# Designing a minibinder for an Erythrobacter RidA family protein

The target is a RidA family protein from Erythrobacter.

Target sequence: MPHPTTILTAALTLVLAGTPALAQNAPATTPEFLPNTGSSAPFSRAVQVGDTLYLAGQLGFARSTDADQTNGIEAETRRAMERIGETLALYGLTHDALFKCTVWLANIDDFGAFNAVYRTFFKEGRYPTRSTMAVKALAAGAQIEIVCIAYNPKTNSRLGARSPTSFSQ

Starting binder sequence: MKLIYSKELDVPTKEFKNKHIEIQKELIEKYGVEPVDMFSAGLGPHLVEILKSKDGKIKVILNMEQEPGSDEVNIKIEVYE

A model of the two together, with the target as the first chain:
């Protein structure tokens, strides 16, 4: 609820017109951006909104410092999932915090091999919701891209175990 | 931080994975950096990779873009000190 500004009101109330959120009614859910420091690319590494953490997508290309530099869907899936975990770790989270993932494959025939690796990152009974689809192409010949969303409650954590304090202030 | 080196090149898609590794090895050798982050902007040919030296004095940004339907990946390397 808004902004009942079309009437005479000061935009204070939580009544409907959705709006609130004005300076006086702004909830503590203002998005908090984790920048990709120094990059001119027009997207963030992660954005926290309320109790929800939205992550940038991850590809699985090998880096020269990776112990396993093989190409292919199994290795690319593993590296993409590990990189998601690296971003989660900045917030004190693990893959167990994920509740939704979207997966794009360059070749639908890779689904079985992708899935066999993907499932190893989760506990049985705690898989995120998921959509998996094939696309015509991914960046630079990537075979997979994975984007996930995590639960990161501000009010449900011990102070020392949560993400940076900027999220709790 | 100040930009101290910049290079832009086009690489065929099928060669990108090997060229990417080659570029990283050269950057590590020359600047003492290591990869610290990689992410992409949704469905599109835009990939960003960040490398940093351990003392934080050097940062490298690899910006990798591919126009839809193109057979080439554009790689832009920027080194900051």
């Amino acid at each position: 609820m808004p902004h009942p500004t079309t009437i005479l009101t000061a935009a204070l109330t939580l009544v409907l017109a959705g709006t609130p959120a004005l300076a006086q009614n702004a909830p503590a859910t203002t998005p908090e951006f984790l920048p990709n420091t120094g990059s001119s690319a027009p997207f963030s590494r992660a954005v926290q909104v309320g109790d929800t953490l939205y992550l940038a997508g991850q590809l699985g290309f090998a880096r020269s410092t990776d112990a396993d530099q093989t190409n292919g869907i199994e290795a690319e899936t593993r590296r993409a999932m590990e990189r998601i975990g690296e971003t989660l770790a900045l917030y004190g989270l693990t893959h167990d915090a994920l509740f939704k993932c979207t997966v794009w494959l360059a070749n639908i025939d890779d689904f079985g091999a992708f899935n066999a690796v993907y499932r190893t990152f989760f506990k049985e009974g705690r898989y995120p919701t998921r959509s998996t689809m094939a696309v015509k192409a991914l960046a630079a010949g990537a075979q997979i891209e994975i984007v996930c969303i995590a639960y990161n409650p501000k009010t449900n954590s011990r102070l020392g175990a949560r993400s940076p304090t900027s999220f709790s202030q | 931080m100040k930009l101290i080196y910049s290079k832009e090149l086009d690489v065929p898609t099928k060669e990108f994975k090997n060229k990417h590794i080659e570029i990283q090895k050269e950057l590590i050798e020359k600047y003492g950096v290591e990869p610290v982050d990689m992410f992409s902007a949704g469905l599109g040919p835009h990939l960003v990779e960040i490398l940093k030296s351990k003392d934080g004095k050097i940062k490298v940004i690899l910006n990798m873009e591919q126009e839809p339907g193109s057979d080439e990946v554009n790689i832009k390397i920027e080194v900051y000190e």

All structures and binding effects described here are computed, not measured.

## Trial 1: I21Q/K25H/A41W

In the binder's first helix, Ile21 lies against target Ala62, Arg63 and Ser64, and Lys25 against Ser64. Binder Ala41, in strand 2, touches target Phe43. Assuming the binder acquires I21Q/K25H/A41W, the complex is predicted to be far less stable, with no reliable binding geometry. Tryptophan may be too large for the space beside target Phe43, although the helix substitutions could also contribute. The starting design remains the running best.

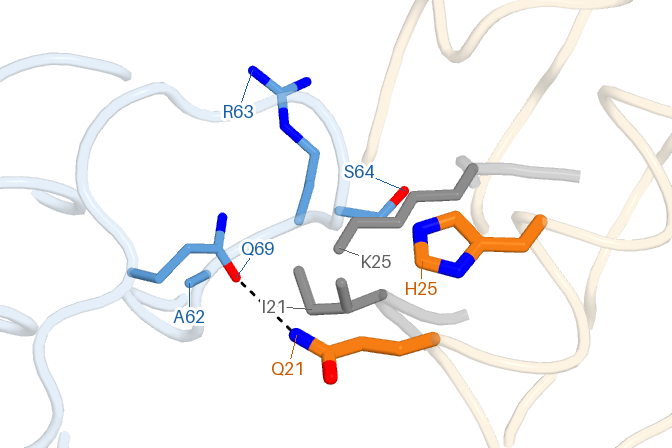
I21Q and K25H near target Ala62, Arg63, Ser64 and Gln69, with old side chains gray, new ones orange and target residues blue. Each close-up shows one of several predicted models, with close polar atoms joined by dashes; only those that persist from model to model count as bonds in the text.

## Trial 2: Q24I/P35Y/S40Y

Binder Gln24 hydrogen-bonds to target Ser64, and Pro35 rests against target Arg63 and Thr65. In strand 2, binder Ser40 pairs its backbone with target Gly57, touches Leu59 and hydrogen-bonds to Glu145. Modeling suggests that, upon Q24I/P35Y/S40Y, the binder loses much of its affinity, and its position becomes uncertain. Isoleucine cannot make glutamine's side-chain hydrogen bonds, and either tyrosine may crowd the interface. The set is discarded.

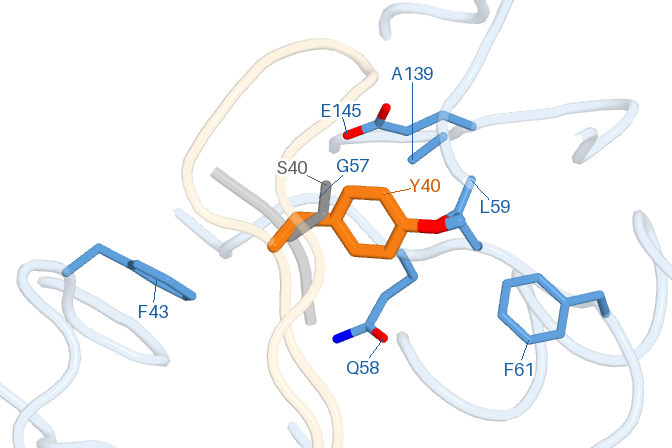
S40Y amid target Phe43, Gly57, Leu59 and Glu145.

## Trial 3: F39R

Binder Phe39, in strand 2, contacts target Asn36, Phe43 and Arg45. If F39R is engineered into this binder, the target is expected to find it a much looser partner. No dependable complex emerges. In this background, trading an aromatic ring for a positive charge near target Arg45 may be costly, and Phe39 stays.

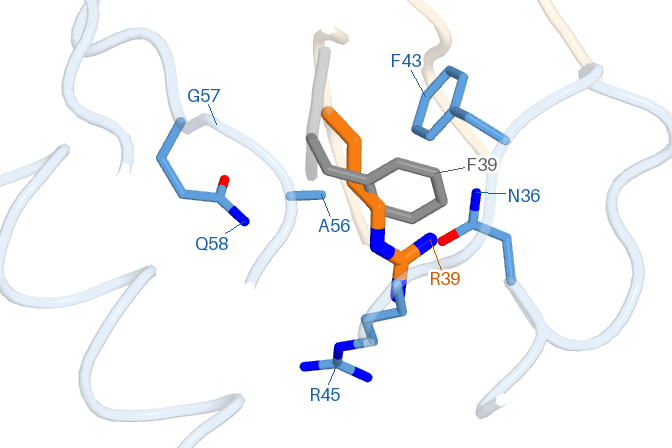
F39R near target Asn36, Phe43, Arg45 and Ala56.

## Trial 4: I21A/D37E/Q66E

Binder Ile21 covers target residues 62 to 64, Asp37 forms a salt bridge with target Arg45, and Gln66 hydrogen-bonds to the backbone of target Ala140. In the I21A/D37E/Q66E variant, the predicted interaction is greatly weakened, and the binder cannot be placed with confidence. Alanine offers less packing surface, the longer Glu37 may misalign the salt bridge, and Glu66 lacks an amide donor. Any of these could matter, and none is kept.

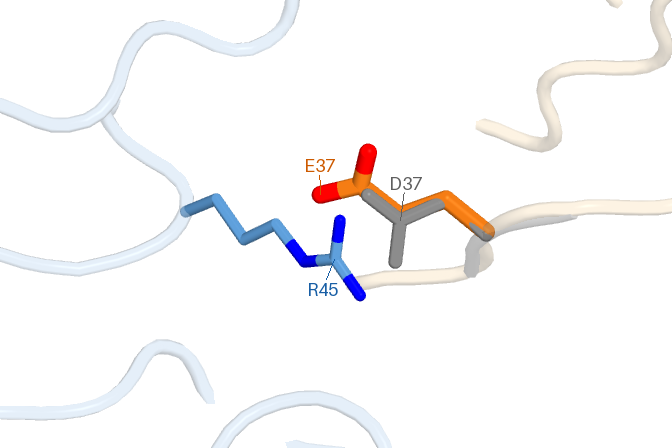
D37E beside target Arg45, with the variant laid onto the earlier design's pose.

## Trial 5: F16M/F39Y/G44S

Binder Phe16, in the first helix, meets target Phe61 and Ala140. Binder Phe39 lies by target Asn36, Phe43 and Arg45, while loop residue Gly44 grazes target Ala139. The computed verdict on F16M/F39Y/G44S is sharply reduced binding, without a trustworthy arrangement of the chains. Losing the ring at position 16 or the flexibility of glycine in the loop might explain it, as might the added hydroxyl at 39. The running best is unchanged.

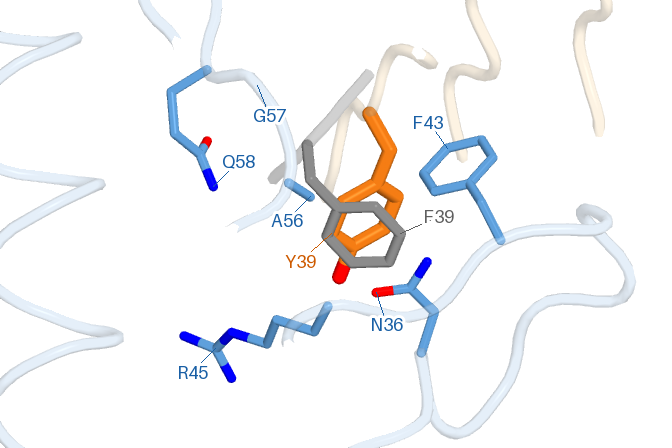
F39Y among target Asn36, Phe43, Arg45 and Ala56.

## Trial 6: H20L/S40L/V73I

Binder His20 hydrogen-bonds to the backbone of target Ala62, Ser40 bonds to target Gly57 and Glu145, and Val73 touches target Ala140. Assuming the binder acquires H20L/S40L/V73I, the modeled complex is much less stable, and its geometry is unresolved. Neither leucine can hydrogen-bond through its side chain, and position 40 may have little room for bulk. The substitutions are dropped.

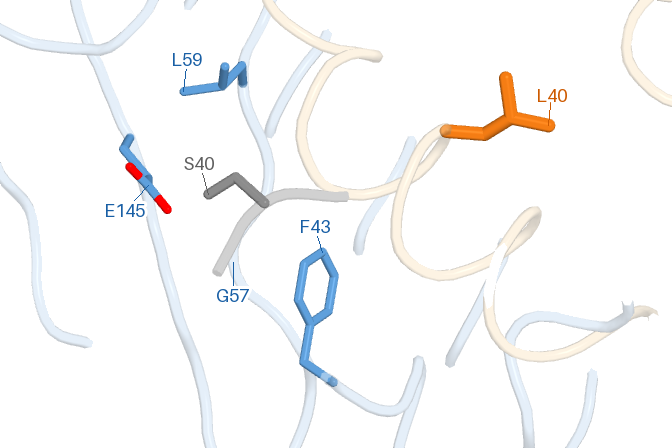
S40L, laid onto the earlier design's pose, near target Phe43, Gly57, Leu59 and Glu145.

## Trial 7: P45R

Binder Pro45, at the start of strand 3, makes only glancing contact with target Ala139. Modeling suggests that, upon P45R, the binder gains a great deal of affinity.

Binder Arg45 now lies against target Ala139. Nearby, binder Leu43 adds contacts with target Val135 and Leu138, while binder Lys17 leaves target Asn71 and gains a hydrogen bond to the backbone of Gly141. The new arginine forms no salt bridge, so the benefit may come from its packing and from freeing the adjoining loop of proline's rigidity. This variant becomes the running best.

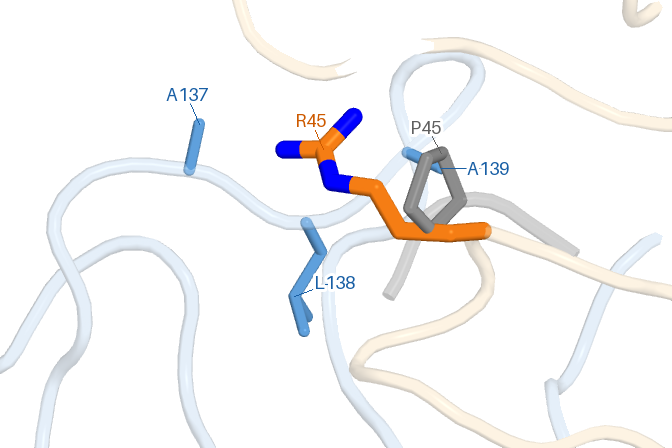
P45R alongside target Ala137, Leu138 and Ala139.

## Trial 8: R45S/I50L/I61L

Binder Arg45 rests against target Ala139, Ile50 against target Thr37, and Ile61 against target Gly38 and Ser39. If R45S/I50L/I61L is engineered into this binder, the target is predicted to find it a looser partner.

Binder Ser45 and Leu50 only brush their target neighbors, and Leu61 shifts to target Thr37 and Gly38. Thinner packing at 45 and 50 is a plausible cause, though the effects cannot be separated. The P45R design is retained.

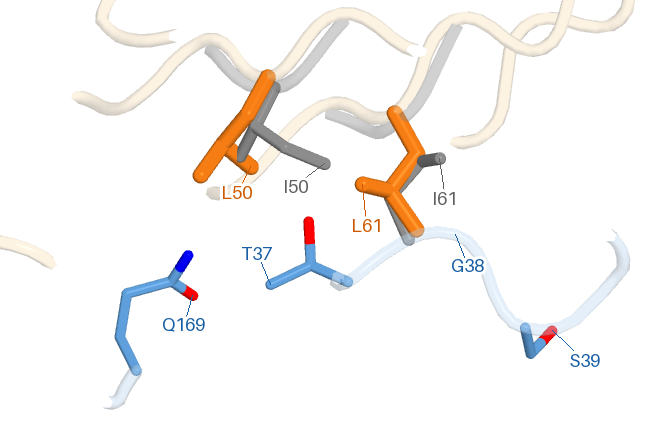
I50L and I61L near target Thr37, Gly38 and Ser39.

## Trial 9: K25R/R45M/I50T

Binder Lys25, Arg45 and Ile50 touch target Ser64, Ala139 and Thr37, respectively. In the K25R/R45M/I50T variant, the modeled interaction is weakened.

Binder Arg25 hydrogen-bonds to target Gln69, and Met45 still reaches target Ala139. However, binder Thr50 makes no lasting contact, and Leu43 loses target Val135. These packing losses may outweigh the new hydrogen bond, so covering target Ala139 does not by itself secure the earlier gain. The running best stands.

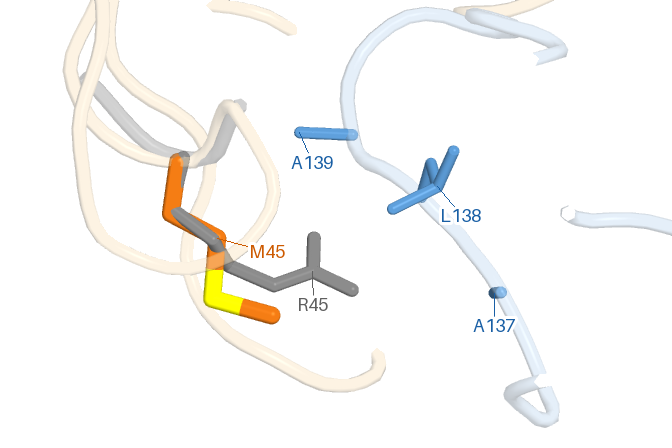
R45M beside target Ala137, Leu138 and Ala139.

## Trial 10: T13W/H20Y/I61L

Binder Thr13 touches target Ala140, His20 bonds to the backbone of target Ala62 and leans on Arg63, and Ile61 meets target Gly38 and Ser39. The predicted verdict on T13W/H20Y/I61L is greatly reduced binding, with no convincing docked structure. The larger rings at 13 and 20 may not fit between the binder's helix and the target's loops. The set is not carried forward.

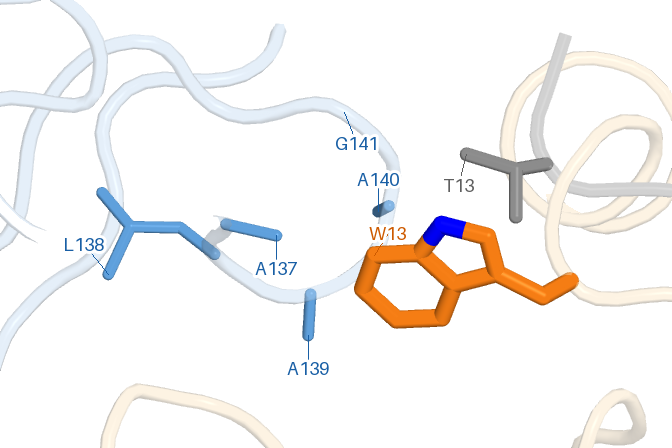
T13W near target Leu138, Ala139, Ala140 and Gly141.

## Trial 11: G42L/L43D/H46L

Binder Gly42 skims target Glu145. Its loop neighbor Leu43 nestles against target Trp104, Val135 and Leu138, with backbone hydrogen bonds to Ala139 and Glu145. Binder His46 contacts target Pro42 and Phe43. Assuming the binder acquires G42L/L43D/H46L, the complex is expected to be less stable.

Binder Leu46 adds contact with target Ala41, but Leu42 and Asp43 scarcely reach target Glu145, and binder Gln66 loses its packing against target Ala139. The likeliest liability is Asp43, which abandons the hydrophobic patch and brings a negative charge near a glutamate. All three substitutions are discarded.

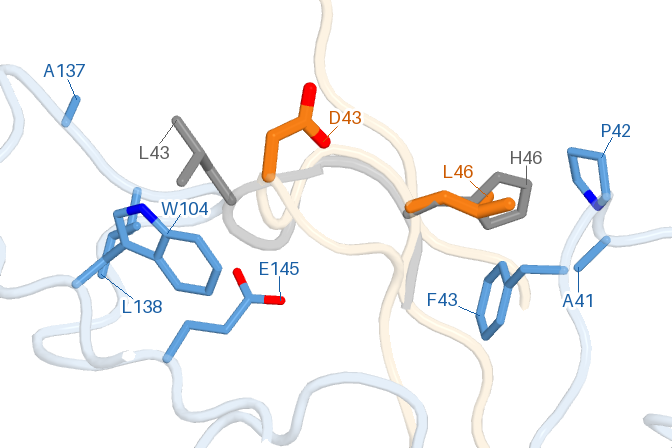
L43D and H46L with target Ala41, Pro42, Phe43, Trp104, Leu138 and Glu145.

## Trial 12: H46M

Binder His46, in strand 3, lies against target Pro42 and Phe43. Modeling suggests that, upon H46M alone, the binder loses much of its affinity and has no well-defined placement. Methionine is chemically reasonable for this nonpolar surface, and the contacts do not explain the result. His46 stays in the running best.

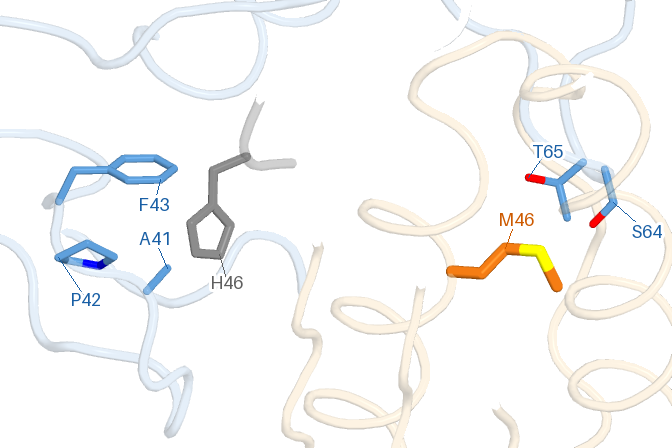
H46M near target Ala41, Pro42 and Phe43, shown on the earlier design's pose.

## Trial 13: S40A

Binder Ser40 pairs its backbone with target Gly57, makes further hydrogen bonds to Gly57 and Glu145, and touches Leu59. If S40A is engineered into this binder, the target is predicted to find it a looser partner.

Binder Ala40 keeps the backbone pairing and the contact with target Leu59 but loses the other hydrogen bonds. Binder Leu43 also slips away from target Val135. The serine hydroxyl appears useful in this background and is retained.

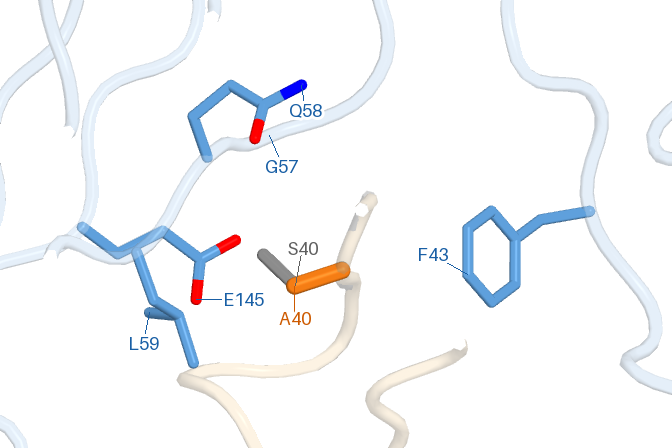
S40A beside target Gly57, Gln58, Leu59 and Glu145.

## Trial 14: I21L/F39R/H46M

Binder Ile21 contacts target Ala62, Arg63 and Ser64. Binder Phe39 now lies against target Phe43, Arg45 and Ala56, and His46 against target Pro42 and Phe43. In the I21L/F39R/H46M variant, the predicted interaction is strengthened.

Binder Leu21 and Arg39 keep their predecessors' partners, while Met46 extends to target Ala41. This small change hardly explains the gain, since F39R fares very poorly in the starting design and H46M in the P45R design. Arg39 and Met46 both touch target Phe43 and may accommodate each other, but Leu21 could also be decisive. The combination becomes the running best.

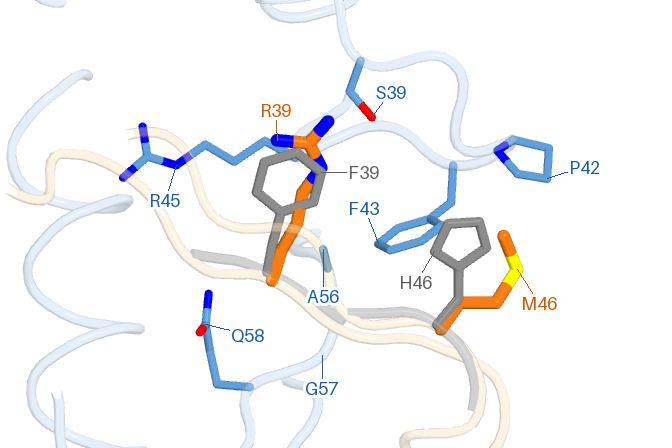
F39R and H46M around target Pro42, Phe43, Arg45 and Ala56.

## Trial 15: A41L

Binder Ala41 touches target Phe43, and its backbone hydrogen-bonds to target Glu145. The computed verdict on A41L is much reduced binding.

Binder Leu41 still meets target Phe43 but loses the bond to Glu145, and binder Ser40 loses its bond to the backbone of target Gln58. New contacts from binder His20 and Glu49 to target Arg63 do not compensate. The larger side chain probably displaces the strand, a reading consistent with the tryptophan in trial 1. Ala41 is kept.

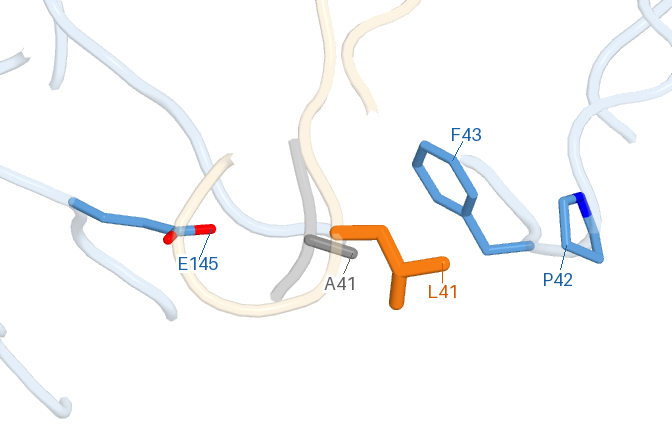
A41L near target Pro42, Phe43 and Glu145.

## Trial 16: S40A/K59L/I61V

Binder Ser40 hydrogen-bonds to target Gly57, Gln58 and Glu145. In strand 4, binder Lys59 bonds to the backbone of target Thr37, and Ile61 touches target Gly38 and Ser39. Assuming the binder acquires S40A/K59L/I61V, the complex is predicted to be about as stable as before.

Binder Ala40 retains only the backbone pairing with target Gly57 and the contact with Leu59, and binder Ala41 loses its bond to target Glu145. Binder Leu59 rests against target Thr37, while Val61 keeps the old contacts. The strand 4 changes or the new background may offset the cost of S40A seen in trial 13. With no gain, the running best is unchanged.

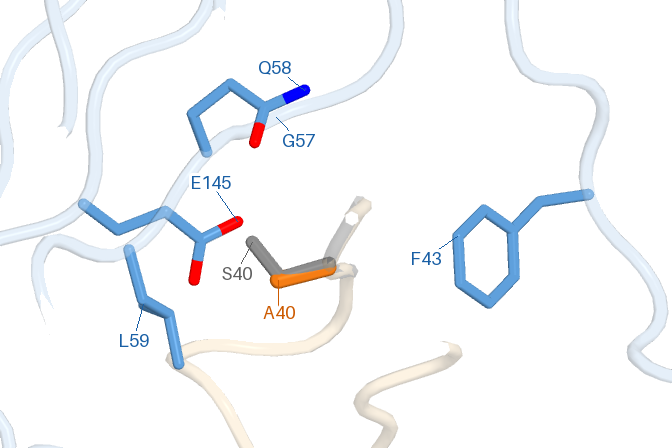
S40A among target Phe43, Gly57, Gln58, Leu59 and Glu145.

## What the target wants from a binder

The best design comes from trial 14 and carries I21L/F39R/P45R/H46M. It has a confidently modeled interface and is predicted to bind far better than the starting design.

Final binder sequence: MKLIYSKELDVPTKEFKNKHLEIQKELIEKYGVEPVDMRSAGLGRMLVEILKSKDGKIKVILNMEQEPGSDEVNIKIEVYE

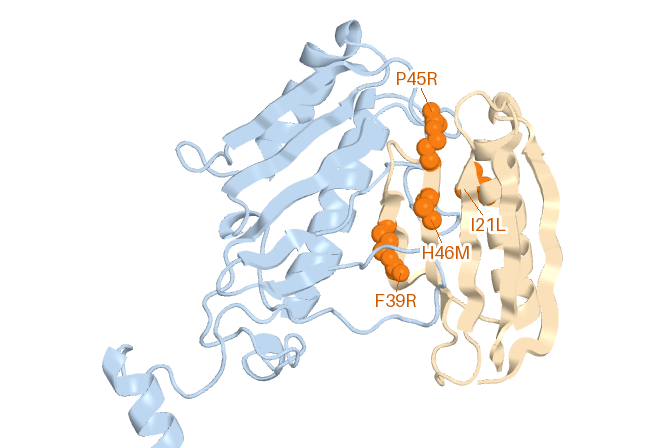
The final complex, with the target pale blue, the binder pale orange and side chains that differ from the start as orange spheres.

The predictions favor small residues at binder positions 40 and 41, where the strand hydrogen-bonds to target Gly57, Gln58 and Glu145. Serine suits 40, although alanine is tolerated in one combination, and alanine suits 41. They also favor hydrophobic Leu43 against target Trp104, Val135 and Leu138, and arginine in place of proline at binder position 45, beside target Ala139. Binder Arg39 and Met46, flanking target Phe43, are favored only as a set with Leu21.

The supporting contacts are less well tested. They include binder Phe16 against target Phe61, Ile50 against target Thr37, hydrogen bonds from binder His20 and Gln24 to the target's 62 to 64 loop, and salt bridges from binder Lys17 and Asp37 to target Glu76 and Arg45, respectively. The predictions argue against bulk at binder positions 40 and 41, a negative charge at 43, and assuming that a substitution behaves alike in every background.